Editing an antibody Fv against an archaeal riboflavin kinase

The target, riboflavin kinase from unclassified Candidatus Altiarchaeales (possibly a single domain): MGVKIKGVVIPGFNRGAGYVRAYRDKFKDKLGFEPFEGTLNIKLEEGDMEKVKQKISVNIGGFERDGREFGGVGCVPVRVEGIDCCAILPEKSRHKDVVEIIHPFNLSEKLGLRNGDMVEINL

The starting antibody Fv: VH: QVQLVQSGAEVKKPGASVKLSCKASGFTLDDYDISWVRQAPGQGLEWMGEIHIDIGVANYAQKFQGRVTITADTSTSTAYMELSSLRSEDTAVYYCARQYSEVIVEDPVKLIYYFDSWGQGTLVTVSS VL: DIQMTQSPSSLSASVGDKVTITCHASQGTYTLLAWYQQKPGKAPKPLIYATSKLESGVPSRFSGGGSGADYTLTISSLQPEDFATYYCQQSSRGSWTFGQGTKVEIK

Backbone model:
Amino acid sequence: MGVKIKGVVIPGFNRGAGYVRAYRDKFKDKLGFEPFEGTLNIKLEEGDMEKVKQKISVNIGGFERDGREFGGVGCVPVRVEGIDCCAILPEKSRHKDVVEIIHPFNLSEKLGLRNGDMVEINL
Amino acid sequence: QVQLVQSGAEVKKPGASVKLSCKASGFTLDDYDISWVRQAPGQGLEWMGEIHIDIGVANYAQKFQGRVTITADTSTSTAYMELSSLRSEDTAVYYCARQYSEVIVEDPVKLIYYFDSWGQGTLVTVSS
Amino acid sequence: DIQMTQSPSSLSASVGDKVTITCHASQGTYTLLAWYQQKPGKAPKPLIYATSKLESGVPSRFSGGGSGADYTLTISSLQPEDFATYYCQQSSRGSWTFGQGTKVEIK
Repeated sequence: MGVKIKGVVIPGFNRGAGYVRAYRDKFKDKLGFEPFEGTLNIKLEEGDMEKVKQKISVNIGGFERDGREFGGVGCVPVRVEGIDCCAILPEKSRHKDVVEIIHPFNLSEKLGLRNGDMVEINL
Repeated sequence: QVQLVQSGAEVKKPGASVKLSCKASGFTLDDYDISWVRQAPGQGLEWMGEIHIDIGVANYAQKFQGRVTITADTSTSTAYMELSSLRSEDTAVYYCARQYSEVIVEDPVKLIYYFDSWGQGTLVTVSS
Repeated sequence: DIQMTQSPSSLSASVGDKVTITCHASQGTYTLLAWYQQKPGKAPKPLIYATSKLESGVPSRFSGGGSGADYTLTISSLQPEDFATYYCQQSSRGSWTFGQGTKVEIK
């Protein structure tokens, strides 16, 4: 049974490209694709983040690279506007009710999404 | 009681490296992003880079790419900035600052995004 | 990168004067502009966030406004403690940019 939630496209917090770049080999190994260097950021309604967290099916453990520590990340297969993608959730996220979504293509460009657009996420 | 307390002044020779610390109190460090900003004597503010502490990812200003490393240790509530290959032009006061962000979901969507708390600054002097 | 240009770079004023500082952004952005006050030997302090909202403890003689590319900071009646350097700031495309600063000095 699929769970449908809605959210609003928002600007990122200047981290999506760096996030993908830092975790690229982990995402490729665990998810089977090389993501576009950027994330689609969606502000969820109150309570919906817990629904997303319940669907985590891939976990990337924390790791060290070049003397730096990187946190663990949960990954959730999702469908956004008919496209199969992955939501990525740091174990300790600072941005309340914000989910970041990765895909091999630039999702915002491919879907013609702008900040403020409402989107549906199928879990 | 939000505080950022920085390490003491440093004197370095050209070609050396410096690693500055920024100890946070009154908040949980990995709930925020931290920026580093410098100010040469008599000059304006210059952003050097930031760290997204929850995921461990840093972004650097292009001018400092390759010379600056920004890190954080959540177990000690401390952020760090290391600048290598120092030159006399790197003589400056170096600040850490906590970033505040808030999304305003209106038409159009807007972002509150600024530095709401600053450390006291650390003078780094680079001289032969 | 976005460039932030403040005007004037410096000004001399007397206590009681009205002071207006402008900040021009080279590109539009969805981030709201902030202003900082810095006194000699001290760290900058946030003054105005979200273009026009006063930080806690900031006197009502300070106001901010503007939109798009053009912003203002106004001090309606300058006080002795307001002689400082003022910086605007905005974030765009993975980086943070400050204006070059405006020094407000005693005439």

The site centered on a target loop carrying P11, F13 and N14, the following helix with R15 and Y19, and a basic loop running from K92 to H95. Strand residues V8, R68 and F70 lay around them. Below, H: and L: mark the antibody's heavy and light chains, each numbered sequentially, and residues without a prefix belong to the target. The structures were all modeled, so every effect on binding is a prediction drawn from them.

The first candidate changed G to T at position 94 in CDR-L3, where the glycine backbone hydrogen-bonded to N14. Predicted binding was unchanged, and the starting Fv remained the working design. L:T94 only grazed N14, suggesting that this bond was dispensable.

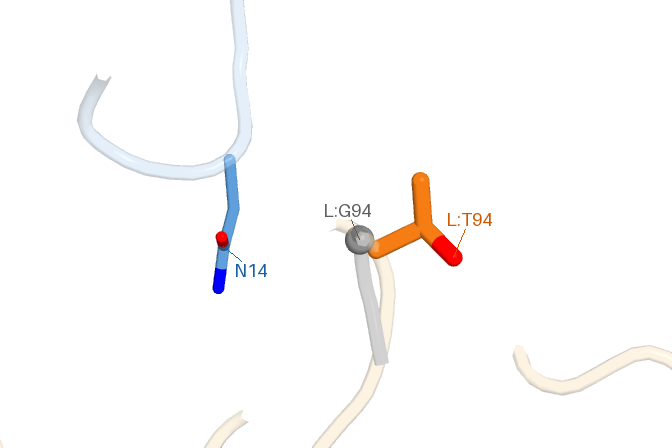
The G to T edit at L:94 beside N14, with the old residue in gray, the new one in orange and the target in blue. The close-ups each come from a single predicted structure, whose polar contacts are dashed; only those that persist from model to model count as bonds in the text.

In CDR-H1, D to H at position 30 replaced an aspartate that formed a salt bridge with K92. The edit was predicted to be neutral and was not kept. H:H30 lay against K92 and hydrogen-bonded to its backbone, apparently a fair trade for the charge pair.

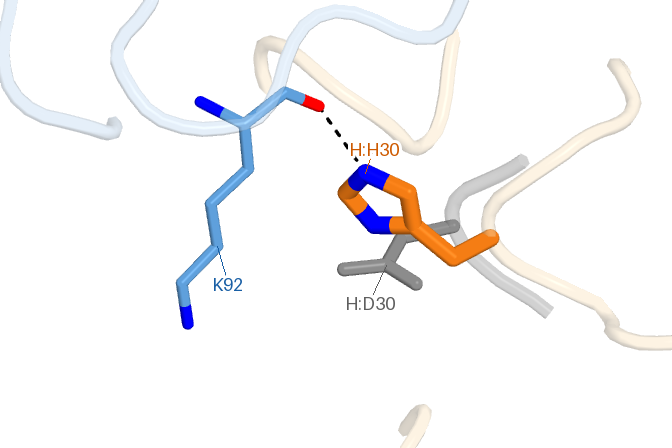
The D to H edit at H:30, shown with K92.

The next candidate replaced the same salt-bridging aspartate, with D to P at position 30. It ranked far higher and became the working design. H:P30 rested against K92, while in CDR-H2, H:D54 reached P90 and H:I55 gained contact with Y23 and a backbone hydrogen bond to G71. H:D31 and H:D33 each lost a contact with R94. Proline restricts the backbone, so it may have favored a loop shape that seated neighboring CDR-H2 better.

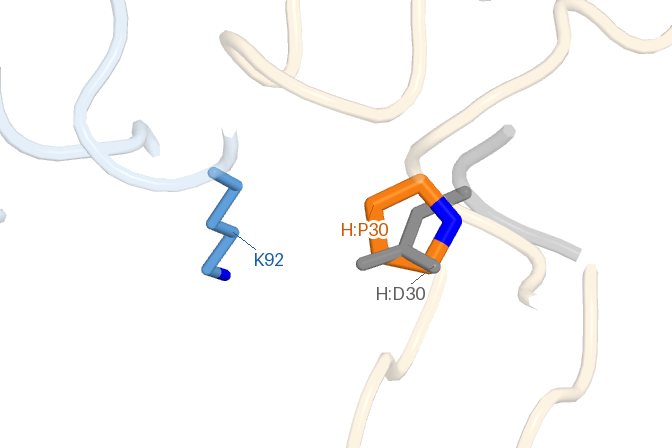
The D to P edit at H:30, shown with K92.

In CDR-H2, H to F at position 52 removed a histidine that touched R15 and hydrogen-bonded to the backbone of N14. This was predicted to diminish binding sharply, and the edit was set aside. H:F52 lay against both residues but could not make the bond. The H:P30 contact with K92 and the H:D54 contact with P90 also vanished. In these surroundings, the nonpolar ring seemingly did not repay the lost polar contact.

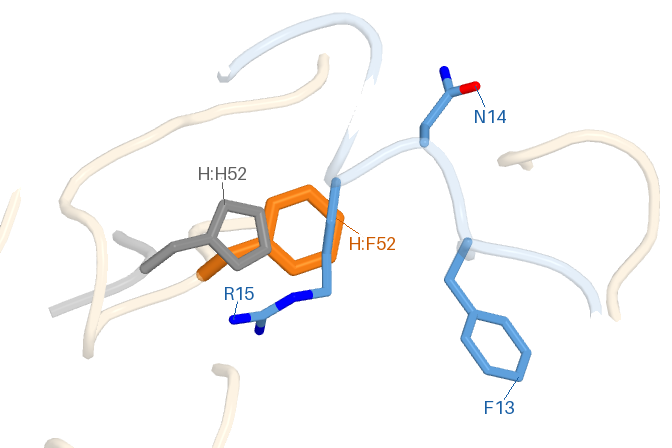
The H to F edit at H:52, with F13, N14 and R15.

Three edits then came together: G to Y at position 56 and V to S at position 57 in CDR-H2, and Y to N at position 30 in CDR-L1. H:G56 had skimmed R68, E69 and F70, H:V57 had leaned on G18 and F70, and L:Y30 on P11. The candidate ranked far lower and was dropped. H:Y56 met R68 and F70, H:S57 kept only G18, and L:N30 merely brushed N115. Lost nonpolar contact may have mattered, but no single edit could be blamed from this result.

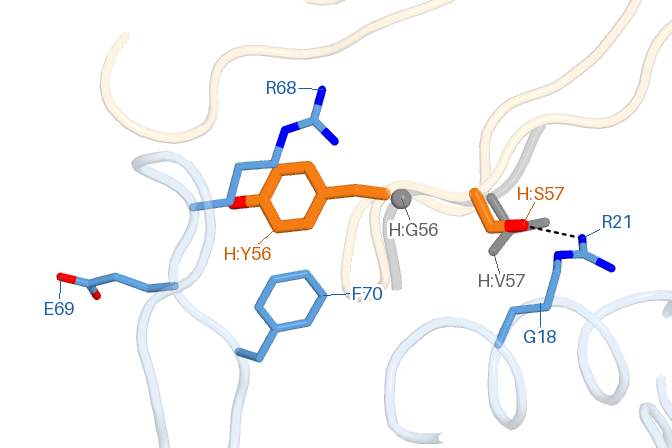
The G to Y edit at H:56 and V to S edit at H:57 near G18, R68 and F70, with the old binder laid onto the new pose.

In CDR-H3, S to E at position 101 lengthened a side chain that sat against F13. Predicted binding was greatly reduced, so the working design stood. H:E101 kept F13 and added a salt bridge with R94 and a hydrogen bond to H95. Elsewhere, contacts with K92, P90 and Y23 were lost. The glutamate suited its basic neighbors, and the contacts did not clearly explain the drop.

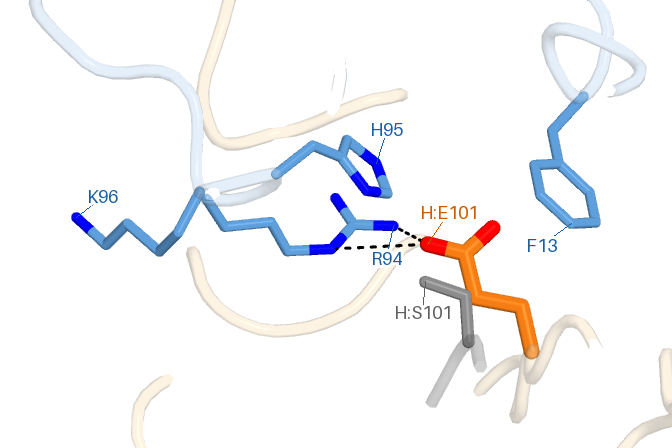
The S to E edit at H:101, with F13, R94, H95 and K96.

G to Y at position 56 of the heavy chain was next tried alone, replacing the glycine that lay lightly along R68, E69 and F70. It was predicted to be strongly deleterious and was discarded. H:Y56 pressed against R68, but H:I55 lost its backbone bond to Y23, and the K92 and P90 contacts of H:P30 and H:D54 went too. This turn probably needed glycine's small size or backbone freedom.

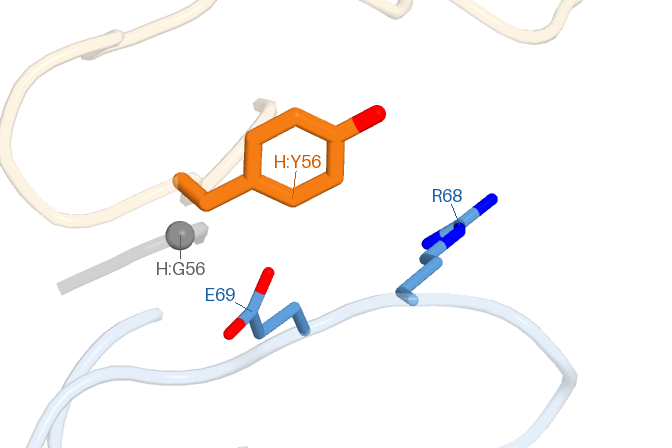
The G to Y edit at H:56, beside R68 and E69.

Another candidate combined H to F at position 52 and G to Y at position 56 in the heavy chain with Y to N at position 30 in the light chain. The old residues had touched N14 and R15, the stretch from R68 to F70, and P11, respectively. The set was predicted to be very damaging and was not adopted. H:F52 lay on N14 and R15, H:Y56 met R68, and L:N30 left P11. Both heavy-chain edits had been costly alone, and combining them offered no rescue.

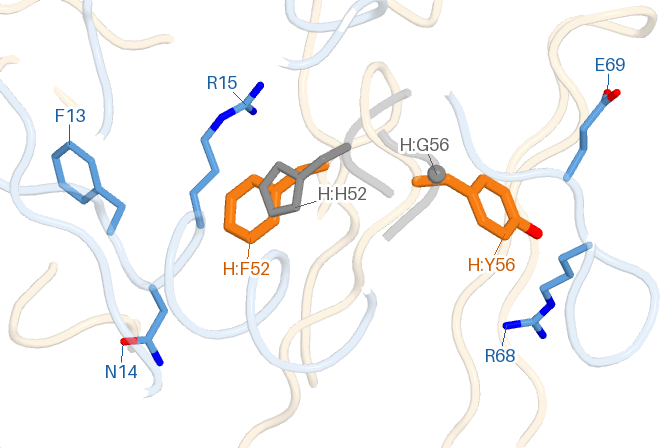
The H to F edit at H:52 and G to Y edit at H:56, with F13, N14, R15, R68 and E69.

D to S at position 54 in CDR-H2 removed a carboxylate that paired with R15, from a residue also touching P90 and K92. This candidate ranked much lower and went no further. H:S54 still hydrogen-bonded to R15 and touched K92, but lost P90. A neutral hydroxyl was likely a weak substitute for a negative charge among so many basic side chains.

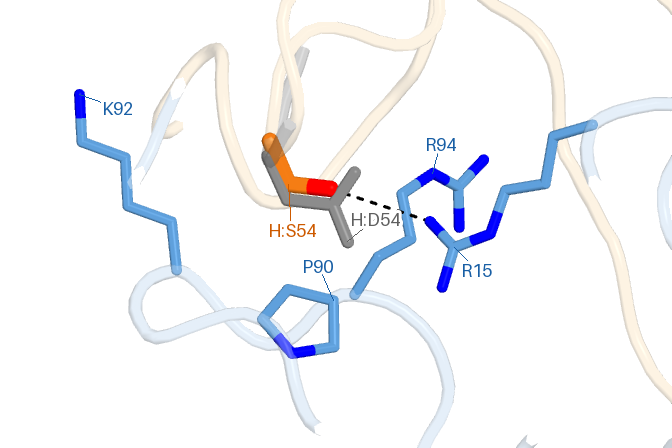
The D to S edit at H:54, with R15, P90, K92 and R94.

Four heavy-chain edits followed: D to G at position 33, D to S at position 54, I to Y at position 55, and L to M at position 111. H:D33 had no stable target partner, H:D54 paired with R15, H:I55 nestled among R15, Y19, Y23 and P90, and H:L111 touched F13. The candidate ranked far lower and was rejected. Its placement on the target was too uncertain to read new contacts from. The serine had already been costly alone, and the tyrosine might have crowded the isoleucine's niche.

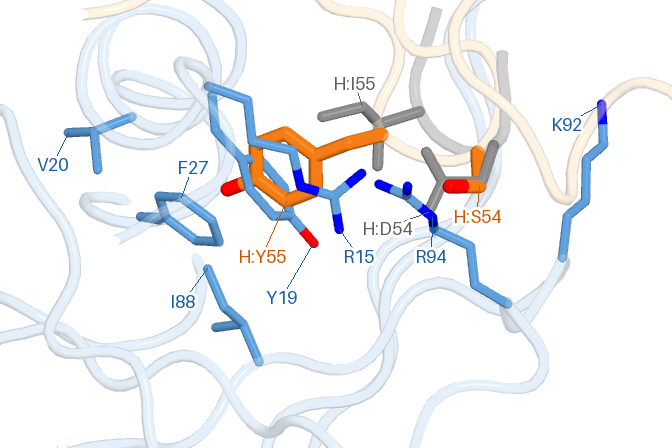
The I to Y edit at H:55 and D to S edit at H:54 near R15, Y19, K92 and R94, with the variant laid onto the earlier design's pose.

The next candidate joined H to F at position 52 and S to E at position 101 in the heavy chain with Y to N at position 30 and S to L at position 91 in the light chain. H:H52 had contacted N14 and R15, H:S101 F13, and L:Y30 P11, while L:S91 hydrogen-bonded to N14. Predicted binding was improved, and all four edits entered the working design.

H:F52 lay on N14 and R15, and H:E101 engaged F13, R94 and H95, much as before. L:N30 and L:L91 only brushed N115 and F13, respectively. H:E50 now hydrogen-bonded to N14 and H:D33 paired with R15, although H:P30 left K92. Since each heavy-chain edit had ranked far lower alone, their value evidently depended on context. Perhaps the polar partners around N14 and R15 were rearranged favorably, but no one edit could take the credit.

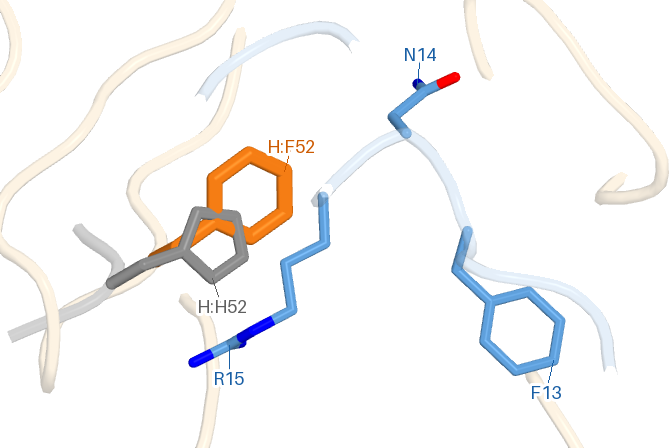
The H to F edit at H:52, with F13, N14 and R15.

From there, a candidate made I to V at position 55, V to I at position 105 and Y to L at position 113 in the heavy chain, plus G to A at position 94 in the light chain. H:I55 had touched R15, Y19 and S93, H:V105 V8 and K43, and H:Y113 F13, while L:G94 bonded to N14. The group was predicted to diminish binding greatly and was left behind. H:V55 lost S93, H:I105 lost V8, and neither H:L113 nor L:A94 held a lasting contact. The salt bridge from H:D33 and the H:E101 bond to H95 also disappeared. Several small losses of fit probably added up.

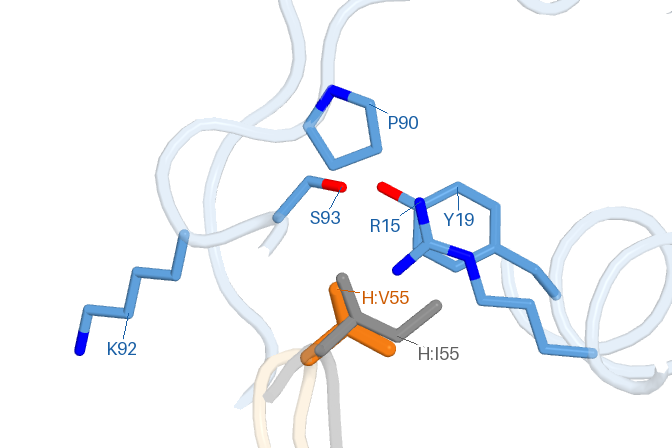
The I to V edit at H:55, with R15, Y19, P90, K92 and S93.

G to H at position 94 of the light chain again replaced the glycine whose backbone bonded to N14. It was predicted to be tolerated, with no real gain, and the glycine stayed. L:H94 touched and hydrogen-bonded to N14. H:N59 gained a bond to that residue's backbone as H:E50 lost its own bond to N14, which looked like an even exchange.

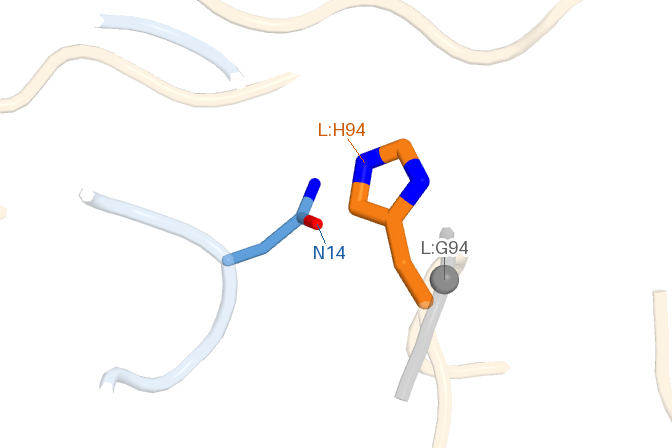
The G to H edit at L:94, beside N14.

In the heavy chain, A to P at position 58 was combined with V to I at position 103 and Y to F at position 113. H:A58 had grazed R21, H:V103 rested on I10, and H:Y113 on F13. The candidate was predicted to boost binding and became the working design. H:P58 settled against R68, which also gained hydrogen bonds from framework residue H:Y60 and the backbone of H:I70. H:I103 and H:F113 kept their partners. The closer hold on R68 was a plausible source of the gain, though the edits were not tested separately.

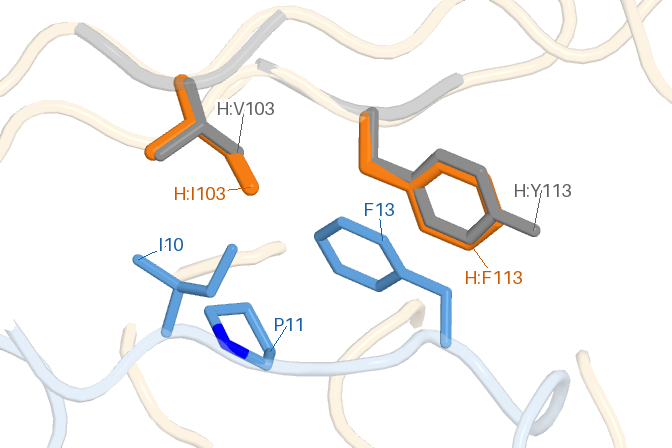
The V to I edit at H:103 and Y to F edit at H:113, with I10, P11 and F13.

That design was the best overall, ranking far higher than the start, with a confidently modeled interface. It carried H:P30, H:F52, H:P58, H:E101, H:I103, H:F113, L:N30 and L:L91.

Its sequence: VH: QVQLVQSGAEVKKPGASVKLSCKASGFTLPDYDISWVRQAPGQGLEWMGEIFIDIGVPNYAQKFQGRVTITADTSTSTAYMELSSLRSEDTAVYYCARQYEEIIVEDPVKLIFYFDSWGQGTLVTVSS VL: DIQMTQSPSSLSASVGDKVTITCHASQGTNTLLAWYQQKPGKAPKPLIYATSKLESGVPSRFSGGGSGADYTLTISSLQPEDFATYYCQQLSRGSWTFGQGTKVEIK

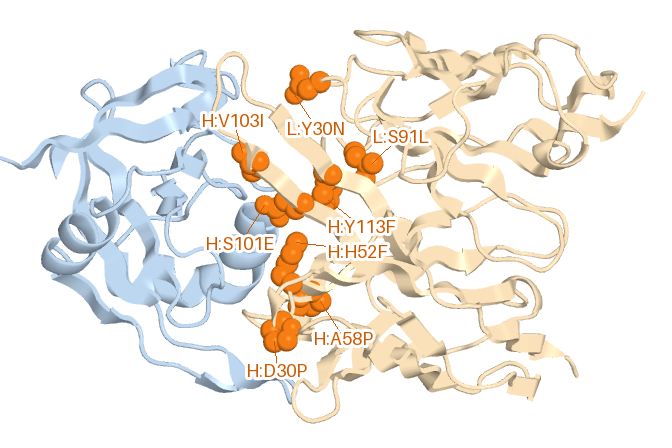
The whole final complex, with the target in pale blue, the binder in pale orange and side chains that differ from the start as orange spheres.

For this target, the predictions favored acidic side chains facing R15 and R94, above all H:D54, supported by H:D33 and H:E101. They favored nonpolar cover along V8, I10, P11 and F13, supplied by H:V105, H:I103, H:L111 and an aromatic ring at H:113, with L:L32 and L:W96 also meeting F13. H:I55 and H:V57 fitted against the helix at Y19, and R68 accepted H:P58 and nearby hydrogen bonds. N14 took varied polar partners, leaving some freedom at L:94.

Proline at H:30 gave the largest predicted gain from a single edit, perhaps through loop shape, since its K92 contact did not last. The predictions argued against a bulky ring at H:56 and against removing the charge at H:54. They favored H:F52 and H:E101 only together and alongside the light-chain edits, so neither should be borrowed on its own.